The target is the Cupin 2 conserved barrel domain-containing protein from Dietzia timorensis.

Target sequence: MEQNASSDNEGAAEWALIDSLGSAHPGGSTSKGVPEVKLLDVREGVRIIRIAFRAGDVMASHKAPGPIVILGQTGEVDVRIGNEGDPEAGDVTLRPGSALHIDSGKVHSLFANGPATVTLLLLTGT

Starting nanobody, numbered sequentially along the chain: DVQLVESGGGLVQPGGSLRLSCAASGDTLWLLLMGWYRQAPGKQRELVATIIDAGRIKYADSVKGRFTISRDNAKNTVYLQMNSLRPEDTAVYYCNAERLDRGYRLYDYWGQGTLVTVSS

The two are predicted to dock like this:
């Protein structure tokens, strides 16, 4: 039975509201201290992803294939950018109301000392 | 690595129904998007439907109202309920999945395909 209404479950609309940006890790999983990663929407040029951390969860050092923007939603996430010895290396604490832009291919890691949620915009241009 | 196995294809009369299933196995930690594509002889592969792990669904215009995609995240399985089938729905139907690794790299996986034939 299909509803006759535009909703979050219908595709291909010219716009969409994306809710639940601050939803916490659902719990119950003990899979190796990794956060929950959930794709919230796919648009031309961007994937909109929620990353929800339990206390102690880690996204280990990695590089994105394109530039990213990480928006703080709840709690605090510590972000390390670059390797030791890199003159452009840095550490930031991402909090609600703050955003972090990281260039394509720049090494970074994320760690949450307490529960936290961020929005990741993965920019998938040409 | 991820493997996708489709089932449920077959021969059906116009107006009939089939339900396709696709089970994912292997490194299924973050299967963020799953979906169905189809390819008729002599044509390009085309999108039929996709569903992301948050439940947002996209359909091709040609199947809206007749096909329903659904997903069981606990089983890493996606389904396609095909109703009111028409001869032009005849195609090999391919399961597709996108996996995100911890480096935000996207990997596309494809099943072997399952044949759906709609003929009188």
């Amino acid at each position: 039975m299909e509803q006759n209404a535009s909703s979050d479950n219908e595709g291909a609309a010219e716009w969409a509201l994306i809710d639940s940006l601050g939803s916490a890790h659902p719990g119950g999983s003990t899979s190796k201290g990794v956060p929950e990663v959930k794709l919230l929407d796919v648009r031309e040029g961007v994937r909109i992803i929620r990353i929800a951390f339990r206390a102690g969860d880690v996204m280990a050092s990695h590089k994105a294939p394109g530039p990213i923007v990480i928006l703080g939603q709840t709690g605090e996430v510590d972000v390390r950018i670059g390797n030791e010895g890199d003159p452009e290396a840095g550490d930031v604490t991402l909090r609600p109301g703050s955003a972090l832009h990281i260039d394509s291919g720049k090494v970074h890691s994320l760690f949450a000392n307490g529960p936290a949620t961020v929005t990741l915009l993965l920019l998938t241009g040409t | 690595d991820v493997q996708l196995v489709e089932s449920g294809g077959g021969l059906v009369q116009p107006g009939g129904s089939l339900r396709l299933s696709c089970a994912a196995s292997g490194d299924t930690l973050w299967l963020l998007l799953m979906g169905w594509y189809r390819q008729a002889p002599g044509k390009q592969r085309e999108l039929v439907a996709t569903i992301i792990d948050a439940g947002r669904i996209k359909y091709a215009d040609s199947v809206k109202g007749r096909f329903t995609i659904s997903r069981d995240n606990a089983k890493n399985t996606v389904y396609l309920q095909m109703n009111s089938l028409r001869p032009e729905d005849t195609a090999v139907y391919y399961c597709n999945a996108e996996r995100l690794d911890r480096g935000y790299r996207l990997y596309d996986y494809w099943g072997q395909g399952t044949l759906v034939t709609v003929s009188s």

Every structure and binding outcome here is computed, and nothing has been measured.

## Round 1: Three positions in CDR3

The predicted effect of E98→Y + Y104→M + L106→V on binding is a reduction against the baseline, the best design so far. Neither version settles into a reliable position on the target, so contacts cannot tell us why. The starting design stays.

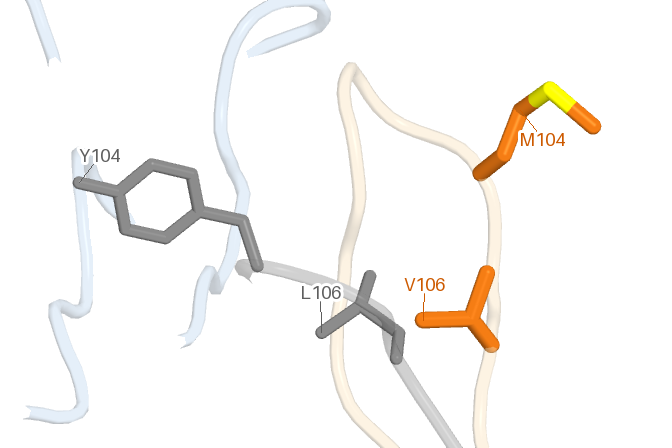
Y104→M and L106→V, with the old binder overlaid on the new pose; old side chains are gray, new ones orange and target residues blue, though none is close enough to appear here. Each close-up shows one of several predicted models, with close polar atoms joined by dashes; some don't hold up in repeat predictions, and the text doesn't count them.

## Round 2: CDR1 and CDR2

The outcome of L32→Y + A54→W + R56→K is a predicted loss of binding. Two side chains become bulky aromatics and a positive charge is kept, but the placement remains too uncertain to interpret. We keep none of them.

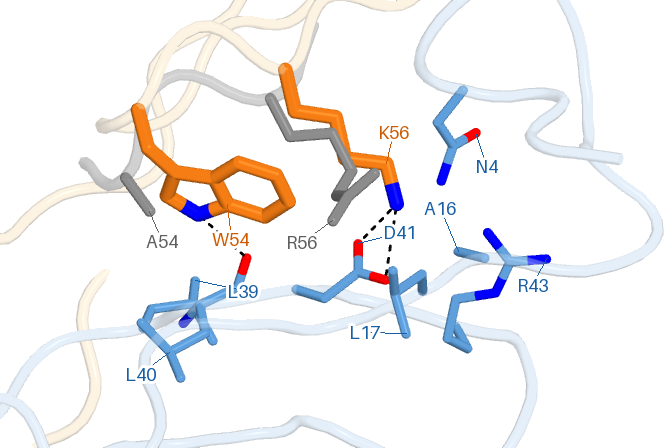
R56→K and A54→W, with target residues including L17, L39, L40 and D41.

## Round 3: CDR2 and CDR3

Placed in the baseline, I52→T + I57→A + R102→L shifts predicted binding very favorably. The nanobody now has a well-defined position. Its T52 rests against target L39 and hydrogen-bonds to that residue's backbone, while A57 meets target A5 and L102 only grazes target M59 and H62.

Threonine keeps isoleucine's branched shape but adds a hydroxyl, which plausibly suits the exposed backbone of a strand. Still, this round cannot divide the credit. All three mutations carry forward.

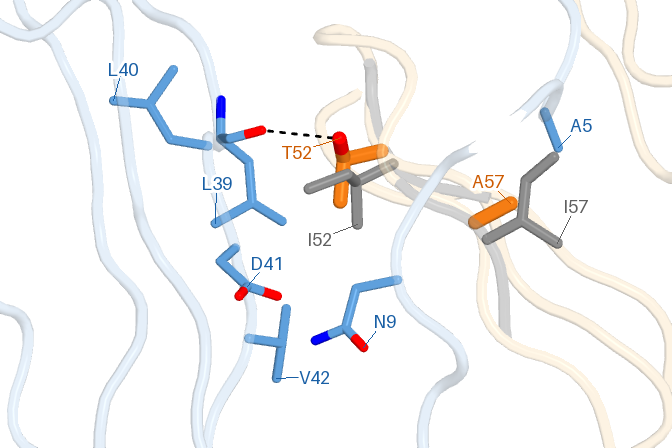
I52→T and I57→A, with target A5, N9 and L39 through V42.

## Round 4: Position 53

Against the new baseline, D53→W is predicted to bind far worse. In CDR2, D53 lies against target K38, hydrogen-bonds to it through its own backbone, and also bonds to the backbone of target L39. With tryptophan, the complex loses its defined arrangement. I infer that a large ring cannot fit this close, polar approach to the strand. D53 stays.

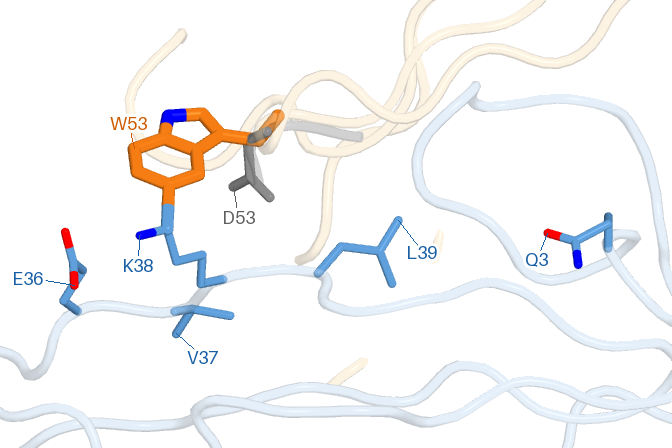
D53→W, with target Q3 and E36 through L39.

## Round 5: Positions 58, 103 and 104

What K58→N + G103→P + Y104→N does is reduce predicted binding. In CDR2, K58 forms a salt bridge with target D41, bonds to the backbone of V42 and touches G11, though it sits near the like charge of R43. Asparagine keeps no stable contact.

In CDR3, Y104 nestles among target M59, H62, A64, I68 and L120 and hydrogen-bonds to H62. N104 only rests against H62, as does P103. Losing either the salt bridge or the ring could explain the decline, and proline may contribute. The baseline stands.

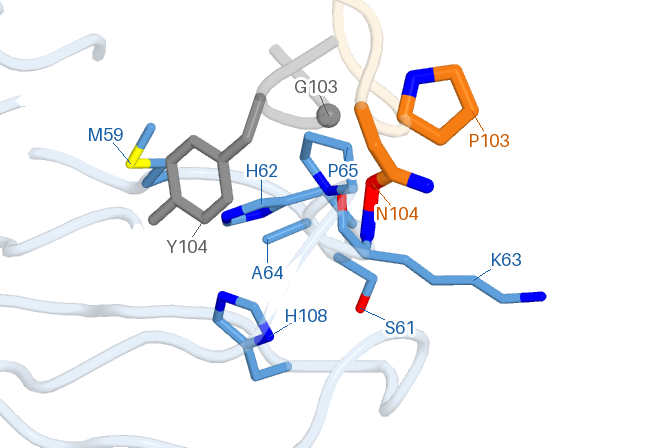
Y104→N and G103→P, with target M59, S61 through P65 and H108.

## Round 6: An amide at 53

The effect of D53→N on predicted binding is an improvement. Asparagine keeps the contacts with target K38 and L39 and adds a hydrogen bond to the backbone of V37. The neighboring binder residue, A54, now leans on K38 too.

The amide is about the size of the carboxylate but can donate hydrogen bonds, which probably suits the strand's carbonyls. Evidently a negative charge is not required beside this lysine. N53 joins the baseline.

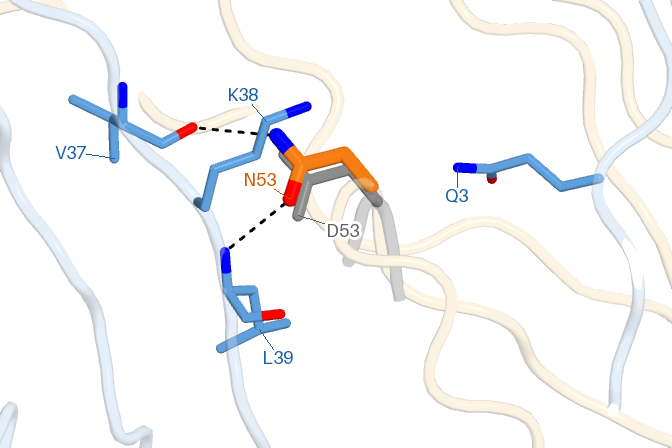
D53→N, with target Q3, V37, K38 and L39.

## Round 7: Positions 102, 104 and 108

The outcome of L102→R + Y104→W + D108→Q is no real change in predicted binding. In this baseline, Y104 contacts target M59, H62, H108 and L120. Tryptophan occupies the same region, reaches I51 and A64, and hydrogen-bonds to H108 as well as H62.

R102 only brushes the target, and binder position 108 makes no lasting contact either way. The site seems to accept a larger ring, but the set brings no net benefit and is dropped.

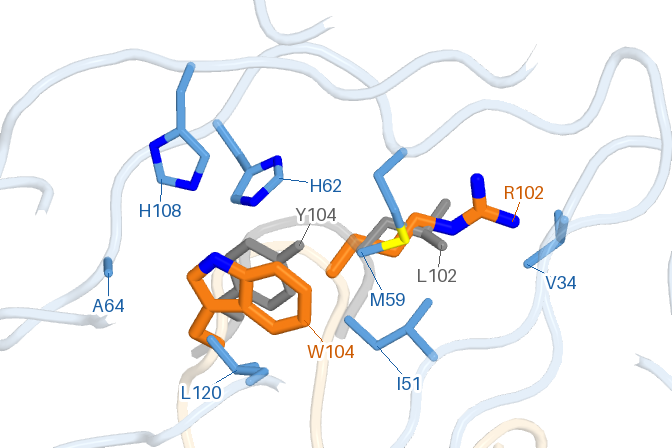
Y104→W and L102→R, with target residues including I51, M59, H62, H108 and L120.

## Round 8: Position 57

Placed in the baseline, A57→K leaves predicted binding where it was. This CDR2 alanine now just skims target S7 and D8, and lysine skims S7 without forming a salt bridge. Binder R56 gains a hydrogen bond to the backbone of target L17, to no evident advantage. The position looks peripheral, and A57 stays.

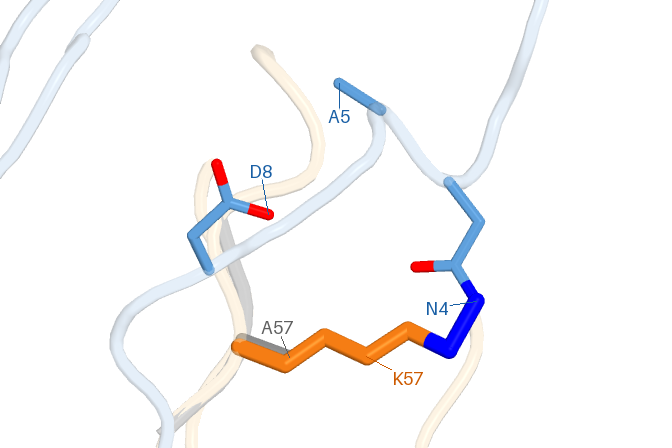
A57→K, with target N4, A5 and D8.

## Round 9: Position 102

On its own, L102→R is predicted to be equivalent to the baseline. Leucine grazes target H62, and arginine grazes V34, M59 and H62, while binder Y104 picks up target L122. Since restoring the original arginine costs nothing apparent, the gain in round 3 probably came from position 52, position 57 or both. We keep L102.

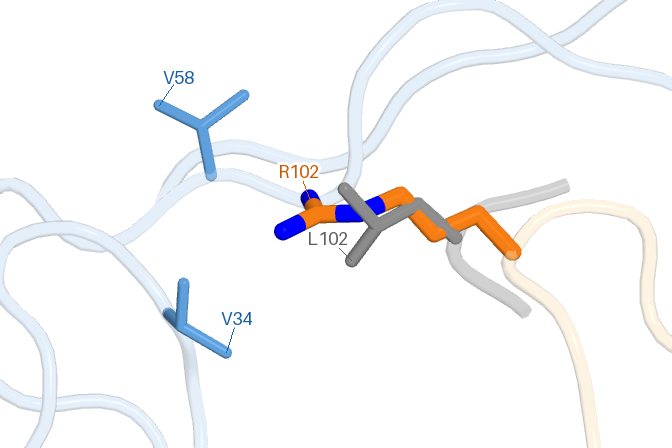
L102→R, with target V34 and V58.

## Round 10: Positions 53, 59 and 104

What N53→S + Y59→F + Y104→T does is sharply reduce predicted binding. S53 retains hydrogen bonds with target K38 and L39 but loses the one to V37. T104 gives up the tyrosine's whole site and merely brushes target K63.

The nanobody moves, and its A54 and L106 leave target K38 and L122, respectively. F59, just after the CDR2 turn, trades target D8 for S6, S7 and E10, and binder G103 gains a backbone bond with K63, but these do not compensate. I suspect the missing ring at 104, although it is not isolated. The set is discarded.

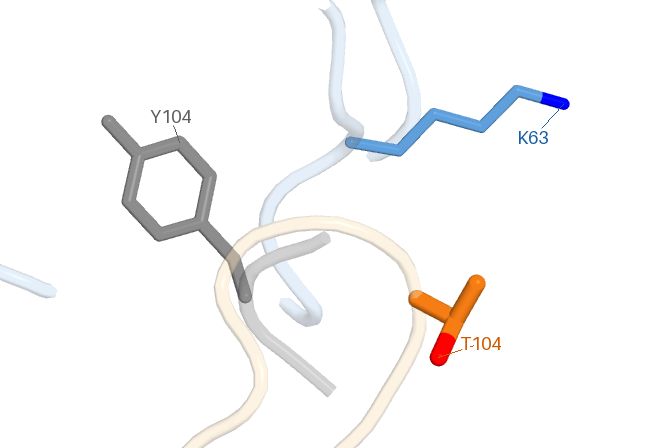
Y104→T beside target K63, with the old binder overlaid on the new pose.

## Round 11: Positions 32, 59 and 104

The predicted effect of L32→N + Y59→S + Y104→F is a large reduction in binding. In CDR1, N32 still meets target L39, but puts a polar group against that leucine. S59 loses the contact with target D8. F104 stays among target M59, H62 and L120, yet without a hydroxyl it loses the hydrogen bond to H62.

The binder repositions, separating its W30 from target M59 and its L106 from target L122. A ring at 104 does not preserve predicted binding in this combination, though any of the three mutations could be responsible. None is kept.

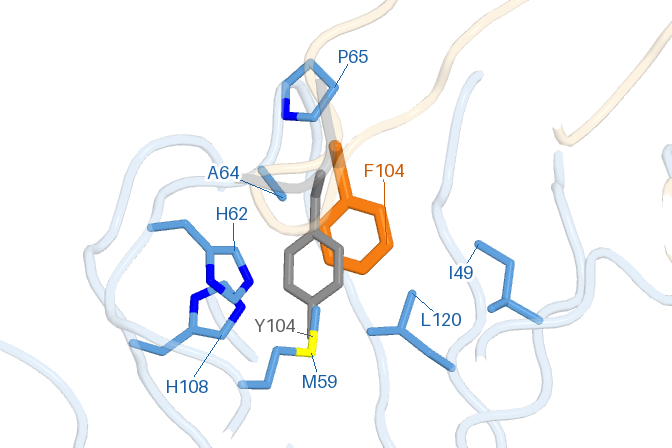
Y104→F, with target residues including M59, H62, A64, P65 and L120.

## Round 12: Position 100

The outcome of L100→M is a predicted gain in binding. This CDR3 leucine only grazes target V37, whereas methionine lightly touches both V37 and I49. Binder R56 also bonds to the backbone of target L17, but that appeared in round 8 without benefit. A longer, flexible side chain may fit the hydrophobic surface better, although such faint contacts explain little. M100 carries forward.

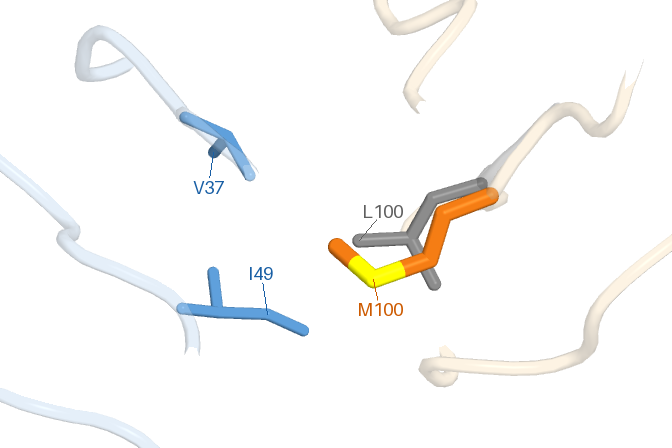
L100→M, with target V37 and I49.

## Round 13: Positions 53, 55 and 106

Placed in this baseline, N53→D + G55→S + L106→F leaves predicted binding about the same. D53 gives up the bond to target V37, and S55 brushes target E2 and N4, where glycine made no stable contact. F106 keeps leucine's contact with target R47 but loses L122.

As the nanobody shifts, its L32 and M100 settle against target V37, while W30 leaves target M59 and A54 leaves K38. These exchanges may offset the advantage asparagine showed in round 6. The baseline is unchanged.

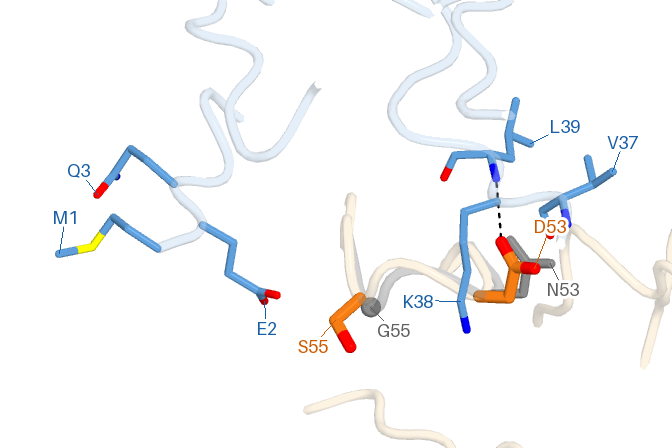
N53→D and G55→S, with target M1 through Q3 and V37 through L39.

## Round 14: Position 103

Compared with the baseline, G103→R is predicted to bind worse. Glycine runs lightly along the target loop from H62 to P65, whereas arginine rests against H62, and binder M100 makes firmer contact with V37. Those contacts do not explain the loss. Glycine's small size or flexibility may help CDR3 follow this loop, which would also fit the proline result in round 5. G103 stays.

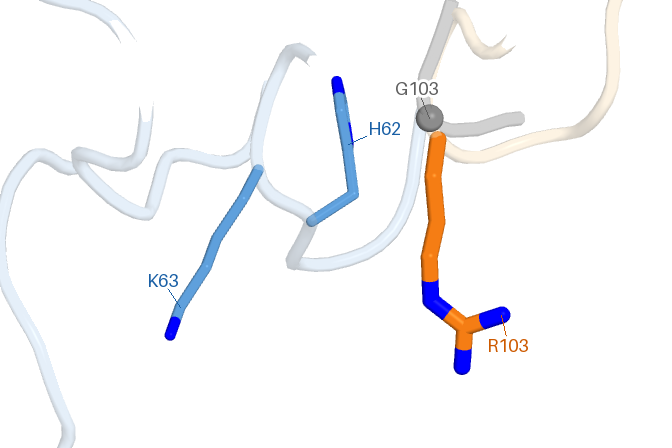
G103→R, with target H62 and K63.

## Round 15: Position 28

What T28→I does is leave predicted binding as it was. Neither side chain at this CDR1 position holds a contact with the target, so the added hydrophobic surface has no partner. Binder L32 gains contact with target V37 without changing the outcome. T28 stays.

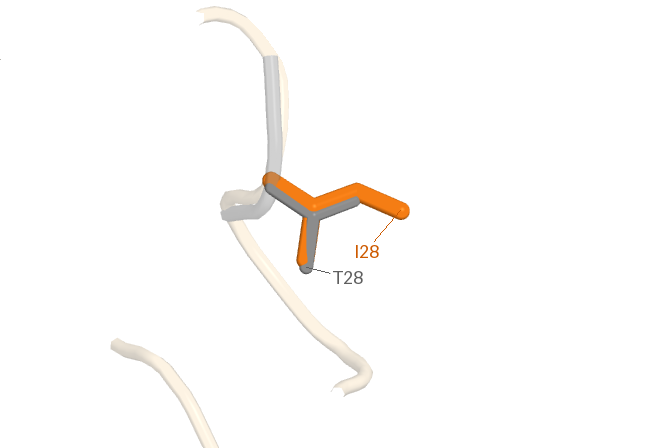
T28→I, with no target residue close enough to be drawn.

## What the predictions favor

The best design comes from round 12 and carries I52→T + D53→N + I57→A + L100→M + R102→L. It has a confidently modelled interface and is predicted to bind far better than the start.

Final sequence: DVQLVESGGGLVQPGGSLRLSCAASGDTLWLLLMGWYRQAPGKQRELVATITNAGRAKYADSVKGRFTISRDNAKNTVYLQMNSLRPEDTAVYYCNAERMDLGYRLYDYWGQGTLVTVSS

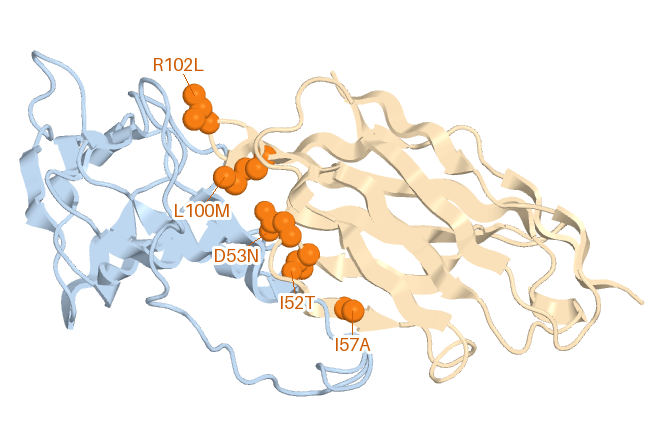
The whole final complex, with the target pale blue, the binder pale orange and side chains that differ from the start as orange spheres.

Along the target strand from V37 to V42, the predictions favor compact polar side chains that hydrogen-bond to backbone: threonine at binder position 52 and, with more direct evidence, asparagine at 53. Binder R56 and K58 supply positive partners for target D41, and E98 pairs with target R47, though none of these salt bridges is tested alone.

Hydrophobic residues surround these polar contacts. Binder L29 and W30 cover target V34, with W30 also reaching V37 and M59. L32 and L33 meet target L39, and L106 meets R47 and L122. At binder position 100, methionine is favored over leucine.

Binder position 104 appears to want a large aromatic that can also hydrogen-bond. Tyrosine sits among target M59, H62, A64, I68, L120 and L122 and bonds to H62 and H108. Tryptophan is tolerated, while every other replacement belongs to a poorer design, always alongside other mutations.

The predictions argue against tryptophan at binder position 53, against replacing G103 with arginine and perhaps proline, and, less directly, against losing the ring or its polar group at 104. The single mutations tried at 28, 57 and 102 in the docked design make little difference.